The starting design is a 72-residue minibinder that lays two helices against a lipoyl-binding domain-containing protein from Candidatus Phytoplasma phoenicium. No binder here has been made or tested; all structures and binding effects are predictions.

The target: MSQQIKFYEVVEGISEGTIISFKVKVGDTVQEGDSIVSIETDKVEVEIPSPQTGVITSILAKEGQVVQVGDLLAEIE

The starting design: MSPEEFVKIYLLMFRFALRKDNERWMRNIIRVMEKKRRELGPRLYDYFERQMEELILEELERRARKRKKKKQ

A model of the two together, with the target as the first chain:
Amino acid sequence: MSQQIKFYEVVEGISEGTIISFKVKVGDTVQEGDSIVSIETDKVEVEIPSPQTGVITSILAKEGQVVQVGDLLAEIE
Amino acid sequence: MSPEEFVKIYLLMFRFALRKDNERWMRNIIRVMEKKRRELGPRLYDYFERQMEELILEELERRARKRKKKKQ
């Protein structure tokens, strides 16, 4: 089953973050809860976890890119 | 995204933050979820809080086991 990995709101009132690094690449198998991408916000650096065990099928943002809450970052099946 | 999936994601982030001992991130997750309390409803919000408590207890036990293992 395909799932979307998005930039979730992690700081109240902060809607932007900068992609620091992706911890995976297309084709990688990951387990639920594994770190997918590290994002820097004004207040805190966070890592977005995989919502399920599966294979990364797409990476839709680039390191250094400024992203908004709700933006799609990757997909997993 | 269903409210249940939303809670699951925030619990995964909380567990990761807890494992990294990232108190600022943990506090921010809690604040965001508190703001979403009305949207989630009381039953699902209570579930989130109970699961957070379980994650904290599990981590404390994990850390205690590591201290005992180092002693051997």
């Amino acid at each position: 089953m395909s799932q979307q990995i998005k930039f979730y709101e992690v700081v109240e009132g902060i809607s932007e973050g900068t992609i620091i690094s992706f911890k995976v690449k297309v084709g990688d198998t990951v387990q639920e809860g594994d770190s997918i991408v590290s994002i820097e916000t004004d207040k805190v650096e966070v890592e977005i976890p995989s919502p399920q065990t599966g294979v990364i099928t797409s990476i839709l943002a680039k390191e250094g890119q400024v992203v908004q809450v709700g933006d799609l970052l990757a997909e997993i099946e | 995204m269903s409210p249940e999936e939303f809670v699951k994601i925030y619990l995964l982030m909380f567990r990761f933050a807890l494992r990294k001992d990232n108190e600022r991130w943990m506090r921010n997750i809690i604040r965001v979820m508190e703001k979403k309390r009305r949207e989630l409803g009381p039953r699902l919000y209570d579930y989130f809080e109970r699961q957070m408590e379980e994650l904290i207890l599990e981590e404390l036990e994990r850390r205690a086991r590591k201290r005992k293992k180092k002693k051997q």

On the binder's first helix, Ile9, Leu12 and Met13 cover a patch around the target's Pro49 and Pro51, with Phe16 alongside. The second helix rests Trp25 on the target's Val44, Val46 and Glu47, then follows the loop from Glu9 to Glu12. Each mutant carries one binder edit and is compared with the baseline, the best design so far.

How does changing phenylalanine 16 to glutamate alter the interaction? It is predicted to be essentially unaltered. The ring on the first helix packs against the target's Ser35 and Glu47, whereas glutamate puts a negative charge beside Glu47. That this costs so little suggests the ring contributes little. The baseline keeps Phe16.

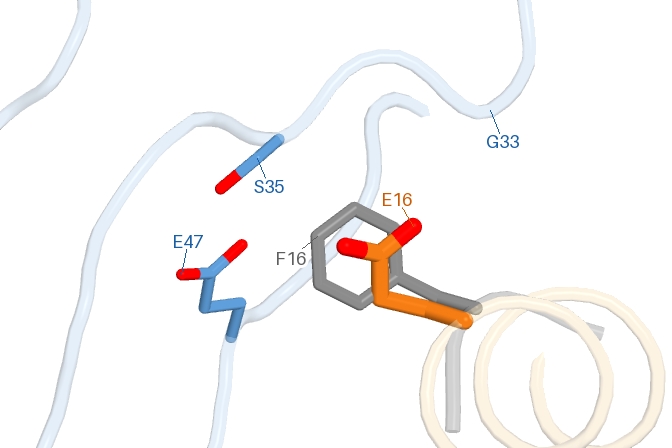
Phenylalanine 16 to glutamate near the target's Gly33, Ser35 and Glu47, with the old side chain gray, the new one orange and target residues blue. Each close-up shows one of several predicted models, with close polar atoms joined by dashes; the text follows the consensus of the predictions, so the two can differ.

What does valine 32 to asparagine do to the interaction? It is predicted to loosen it. From the second helix, valine packs against the target's Glu9 and Val11. Asparagine trades that for a hydrogen bond to the Glu9 backbone, apparently a poor exchange for nonpolar contact. Val32 stays.

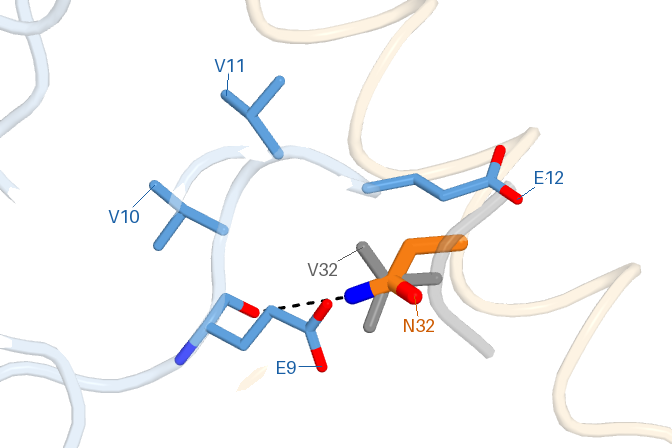
Valine 32 to asparagine beside the target's Glu9, Val10, Val11 and Glu12.

Is lysine 8 to histidine an upgrade? No, more of a predicted sidegrade. Lysine, on the first helix, lies against the target's Glu32, forms a salt bridge with it and hydrogen-bonds to the Pro51 backbone. Histidine makes only a hydrogen bond to Glu32, so the salt bridge seems dispensable. Lys8 remains.

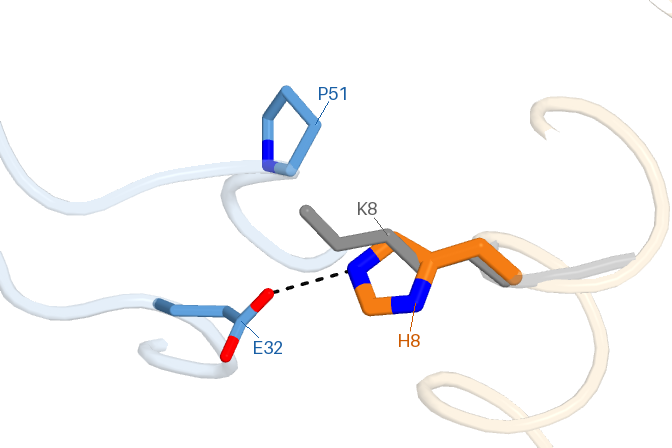
Lysine 8 to histidine with the target's Glu32 and Pro51.

How does leucine 12 to valine affect the interaction? The modelled interaction is diminished. Leucine spans the target's Glu32, Gly33 and Pro49, while the shorter valine reaches only Pro49. Contact with the target's Tyr8 also passes from the binder's Met1 to Met13. The lost reach probably explains the decline, and Leu12 is retained.

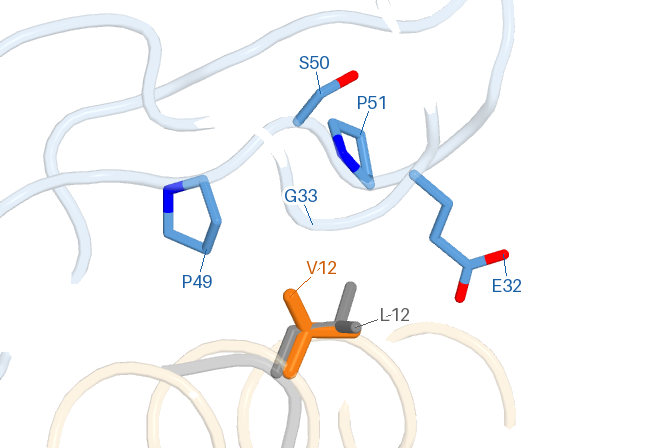
Leucine 12 to valine among the target's Glu32, Gly33, Pro49 and Pro51.

What does arginine 15 to alanine do? Nothing notable; the computed interaction holds. Neither side chain at this first-helix position keeps steady contact with the target, so there is little to lose. The edit is not carried forward.

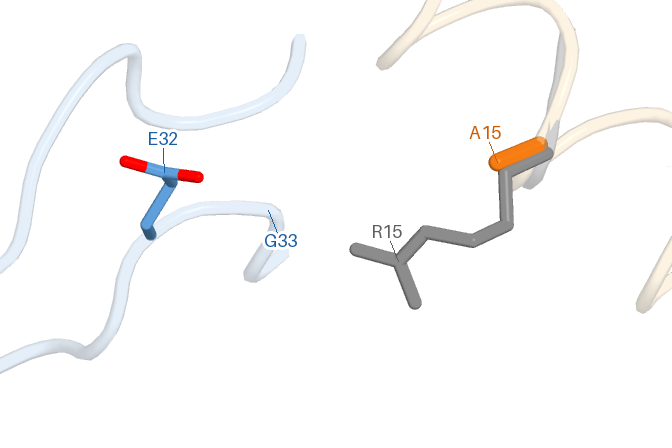
Arginine 15 to alanine near the target's Glu32 and Gly33.

Is phenylalanine 16 to leucine an upgrade? Yes, a large predicted upgrade. Leucine preserves the packing on the target's Ser35 and Glu47 and adds Pro49, which the binder's Leu12 and Met13 already touch. A compact, branched side chain likely fits this nonpolar cluster better than a flat ring. This mutant becomes the baseline.

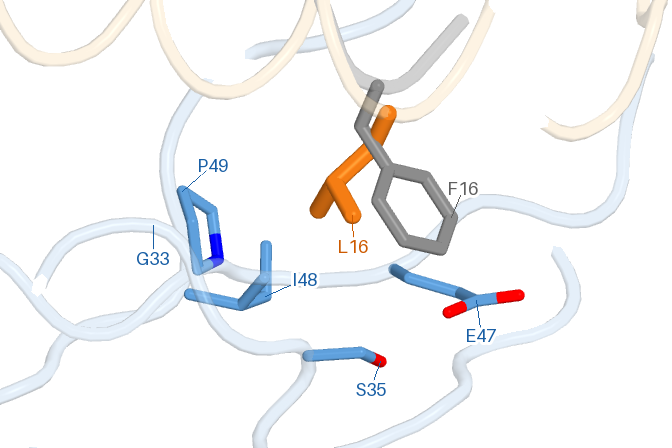
Phenylalanine 16 to leucine against the target's Ser35, Glu47 and Pro49.

How does arginine 24 to lysine change the interaction? It is expected to stay much the same. On the second helix, both residues hydrogen-bond to the backbone of the target's Lys43 and pack on Val44. Lysine also leans on Lys43, and the binder's Arg31 meets the target's Glu12, without evident benefit. Arg24 stays.

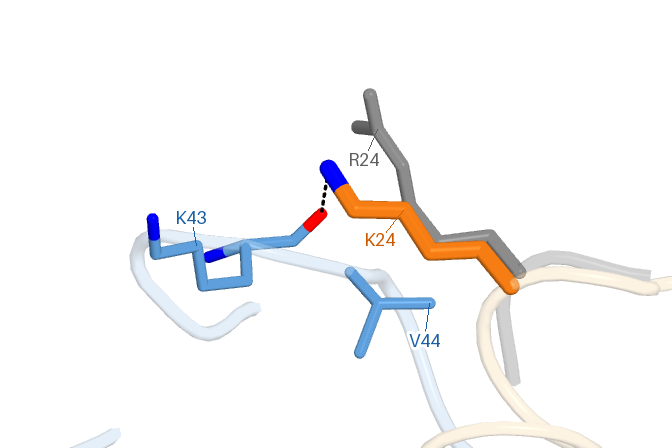
Arginine 24 to lysine beside the target's Lys43 and Val44.

What does lysine 20 to arginine do to the interaction? It is predicted to tighten it. Both side chains form a salt bridge from the first helix to the target's Glu47, so the contacts alone do not explain the gain. Arginine's broad, flat charged group may engage the carboxylate better. Arg20 joins Leu16 in the baseline.

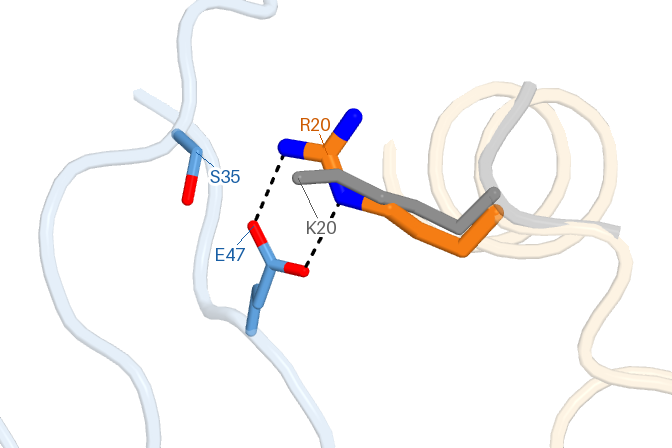
Lysine 20 to arginine with the target's Ser35 and Glu47.

Is lysine 35 to arginine an upgrade? No, the prediction is a sidegrade. Lysine, on the second helix, packs against the target's Glu12 and forms a salt bridge with it. Arginine does both and adds a bridge to Glu9, while the binder's Trp25 gains the target's Val10. Water may compete too well for the extra bridge to pay off. Lys35 is kept.

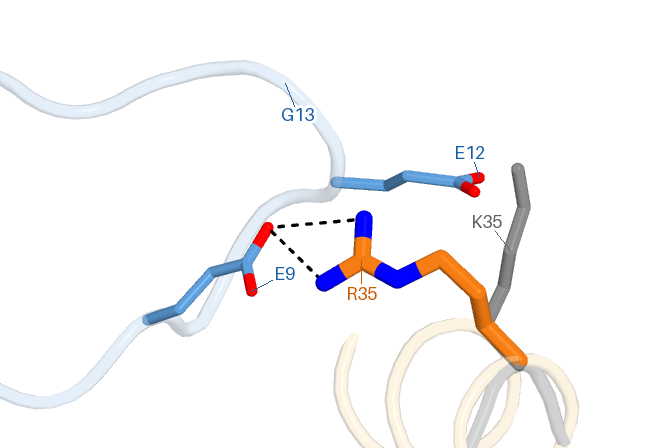
Lysine 35 to arginine near the target's Glu9, Glu12 and Gly13.

How does asparagine 28 to alanine alter the interaction? The modelled interaction is practically unchanged. Both residues pack from the second helix onto the target's Val11, which suggests the amide group is not needed. The baseline retains Asn28.

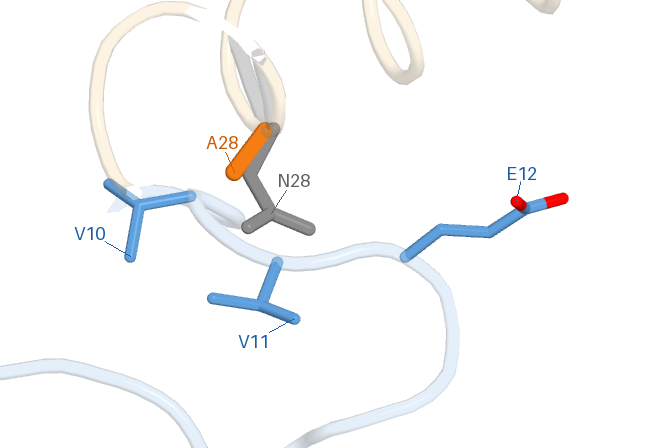
Asparagine 28 to alanine beside the target's Val10, Val11 and Glu12.

What does leucine 12 to valine do now that Leu16 and Arg20 are present? It again loosens the predicted interaction. Valine touches the target's Glu32 and Pro49 but misses Gly33. The target's Tyr8 once more swaps the binder's Met1 for Met13, and the binder's Lys8 stops packing on Glu32. Leucine's length seems to matter in both settings, and it stays.

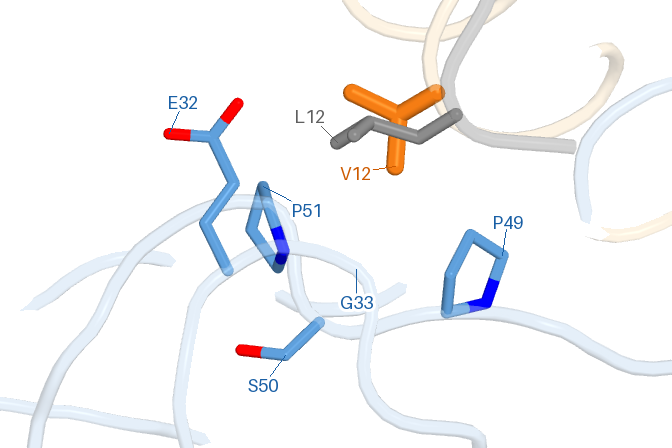
Leucine 12 to valine with the target's Glu32, Gly33, Pro49 and Pro51.

Is tryptophan 25 to phenylalanine an upgrade? No, it is computed to be a sidegrade. The smaller ring still covers the target's Val46 and Glu47 and picks up Val10. Elsewhere the binder's Arg20 packs on Glu47 and its Asn28 on Val10, while its Tyr10 stops packing on the target's Glu9. Either aromatic ring appears adequate, and Trp25 remains.

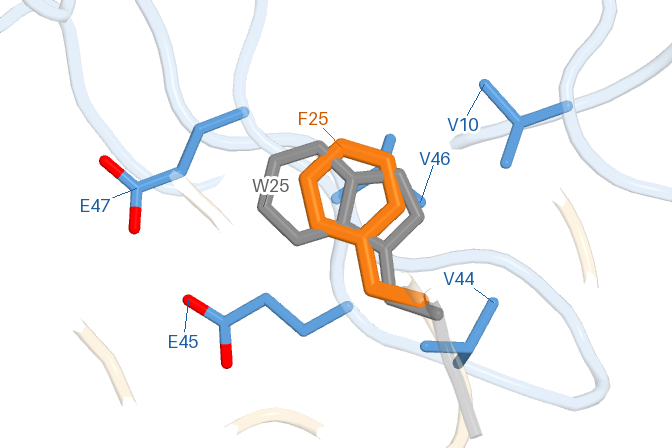
Tryptophan 25 to phenylalanine against the target's Val10, Val46 and Glu47.

How does lysine 8 to glycine affect the interaction? It is predicted to leave it about the same. Glycine gives up all of lysine's contacts with the target's Glu32 and Pro51. Together with the histidine mutant, this implies that these contacts add little. The baseline keeps Lys8.

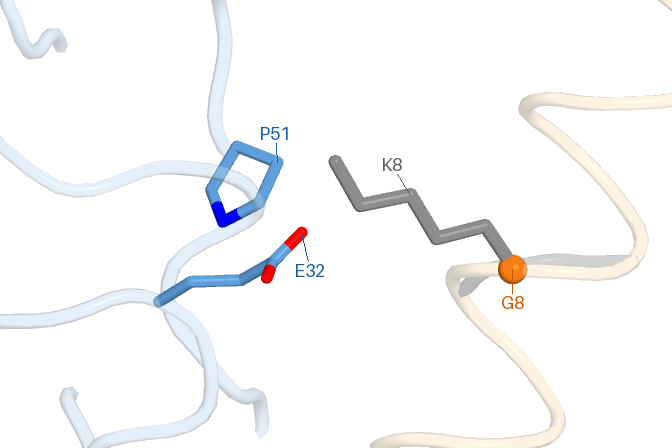
Lysine 8 to glycine near the target's Glu32 and Pro51.

What does methionine 13 to tyrosine do to the interaction? It greatly loosens it in the prediction. Methionine reaches from the first helix to the target's Val10 and Pro49. Tyrosine touches both, adds Tyr8 and Ile48, and hydrogen-bonds to the Tyr8 backbone. The added contacts do not account for the loss, though a rigid, polar-tipped ring may crowd a space that suits flexible methionine. Met13 stays.

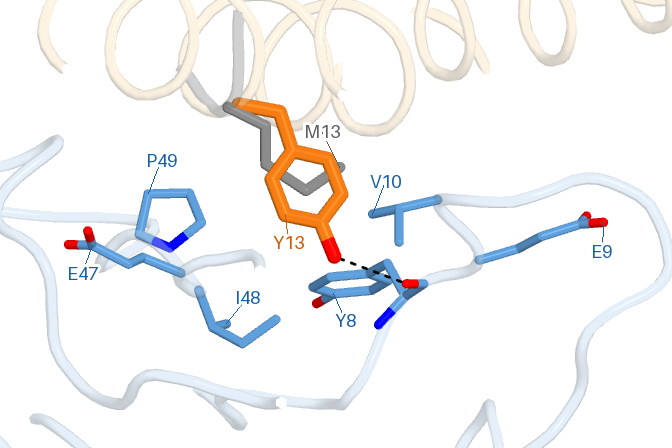
Methionine 13 to tyrosine among the target's Tyr8, Val10, Ile48 and Pro49.

Is valine 32 to aspartate an upgrade? No, a predicted downgrade. Valine now packs on the target's Val10, Val11 and Glu12. Aspartate keeps only Glu12, bonding to its backbone but sitting near its like charge. Among other shifts, the binder's Asn28 leaves the target's Val11, and its Asn22 loses a hydrogen bond to the Glu45 backbone. As with asparagine, lost nonpolar packing is the likely cause. Val32 is retained.

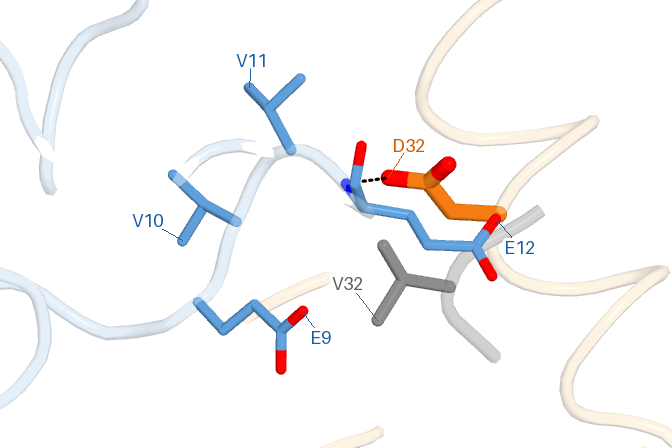
Valine 32 to aspartate beside the target's Val10, Val11 and Glu12.

How does leucine 16 to asparagine alter the interaction? The computed interaction is greatly diminished. In this baseline, leucine packs on the target's Ser35 and Pro49. The similarly sized asparagine instead hydrogen-bonds to Ser35 and the Gly33 backbone, and these bonds apparently cannot replace nonpolar packing on Pro49. Leu16 remains.

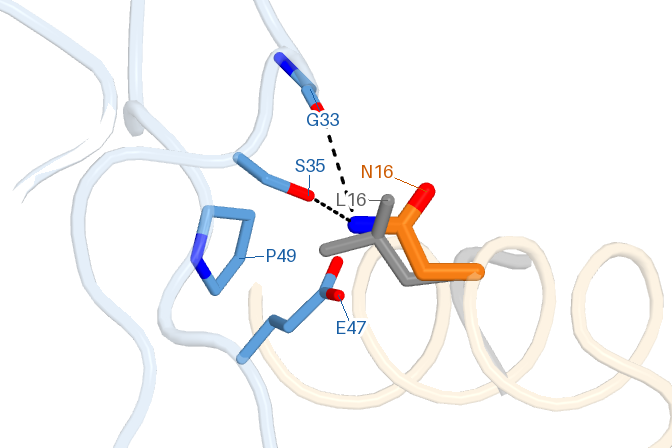
Leucine 16 to asparagine near the target's Gly33, Ser35 and Pro49.

What does glutamate 5 to aspartate do? Nothing notable; the interaction is expected to hold. Early in the first helix, glutamate only grazes the target's Gln3, and the shorter aspartate makes no lasting contact. The position looks peripheral, and Glu5 is kept.

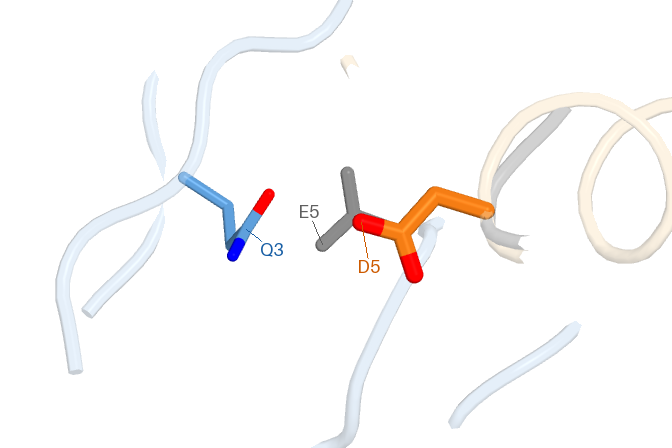
Glutamate 5 to aspartate near the target's Gln3.

Is leucine 16 to methionine an upgrade? No, a predicted downgrade. Methionine keeps the target's Ser35 and Pro49 and also touches Glu47, so no contact is missing. Leucine's branched shape may simply fit more snugly than a longer, floppier chain. Leu16 stays.

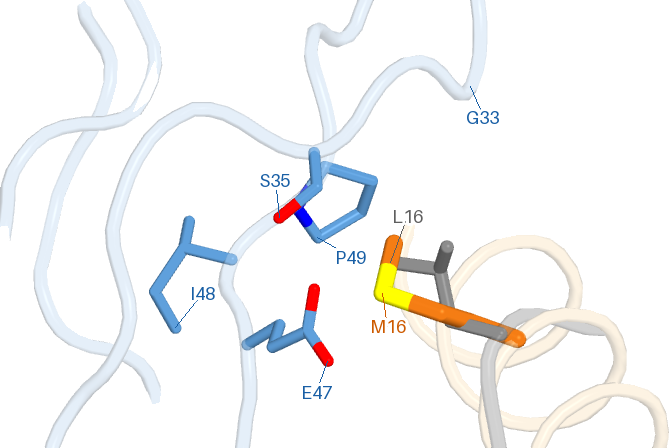
Leucine 16 to methionine against the target's Ser35, Glu47 and Pro49.

The best design overall carries two edits, phenylalanine 16 to leucine and lysine 20 to arginine. Its interface is modelled with confidence, and it is predicted to bind far better than the starting design.

The final design: MSPEEFVKIYLLMFRLALRRDNERWMRNIIRVMEKKRRELGPRLYDYFERQMEELILEELERRARKRKKKKQ

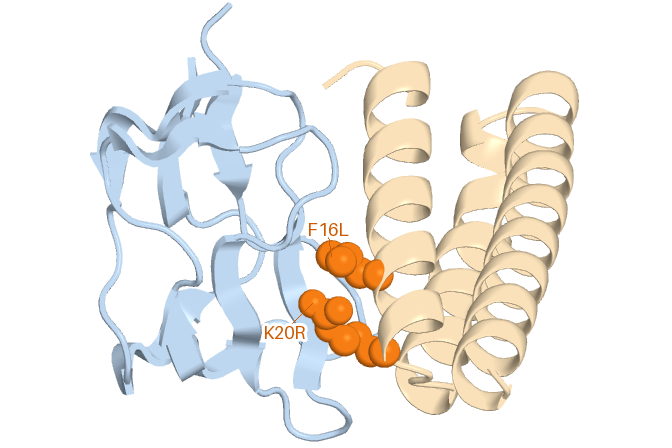
The whole final complex, with the target pale blue, the binder pale orange and the edited side chains, Leu16 and Arg20, as orange spheres.

For this target, the predictions favor well-fitted nonpolar side chains around its Pro49: on the binder, leucine at 12, methionine at 13 and leucine at 16. They also favor the binder's Val32 against the target's Val10 to Glu12 loop, and arginine over lysine at binder position 20, facing the target's Glu47. Binder position 25 accepts either tryptophan or phenylalanine, and positions 5, 8, 15, 24, 28 and 35 tolerate the edits tried.

The predictions argue against shortening the binder's Leu12, putting tyrosine at 13, or replacing Leu16 with a ring, a longer chain or a polar group. Polar or acidic residues at 32 are also best avoided. On this surface, an extra hydrogen bond is not expected to repay the loss of close nonpolar packing.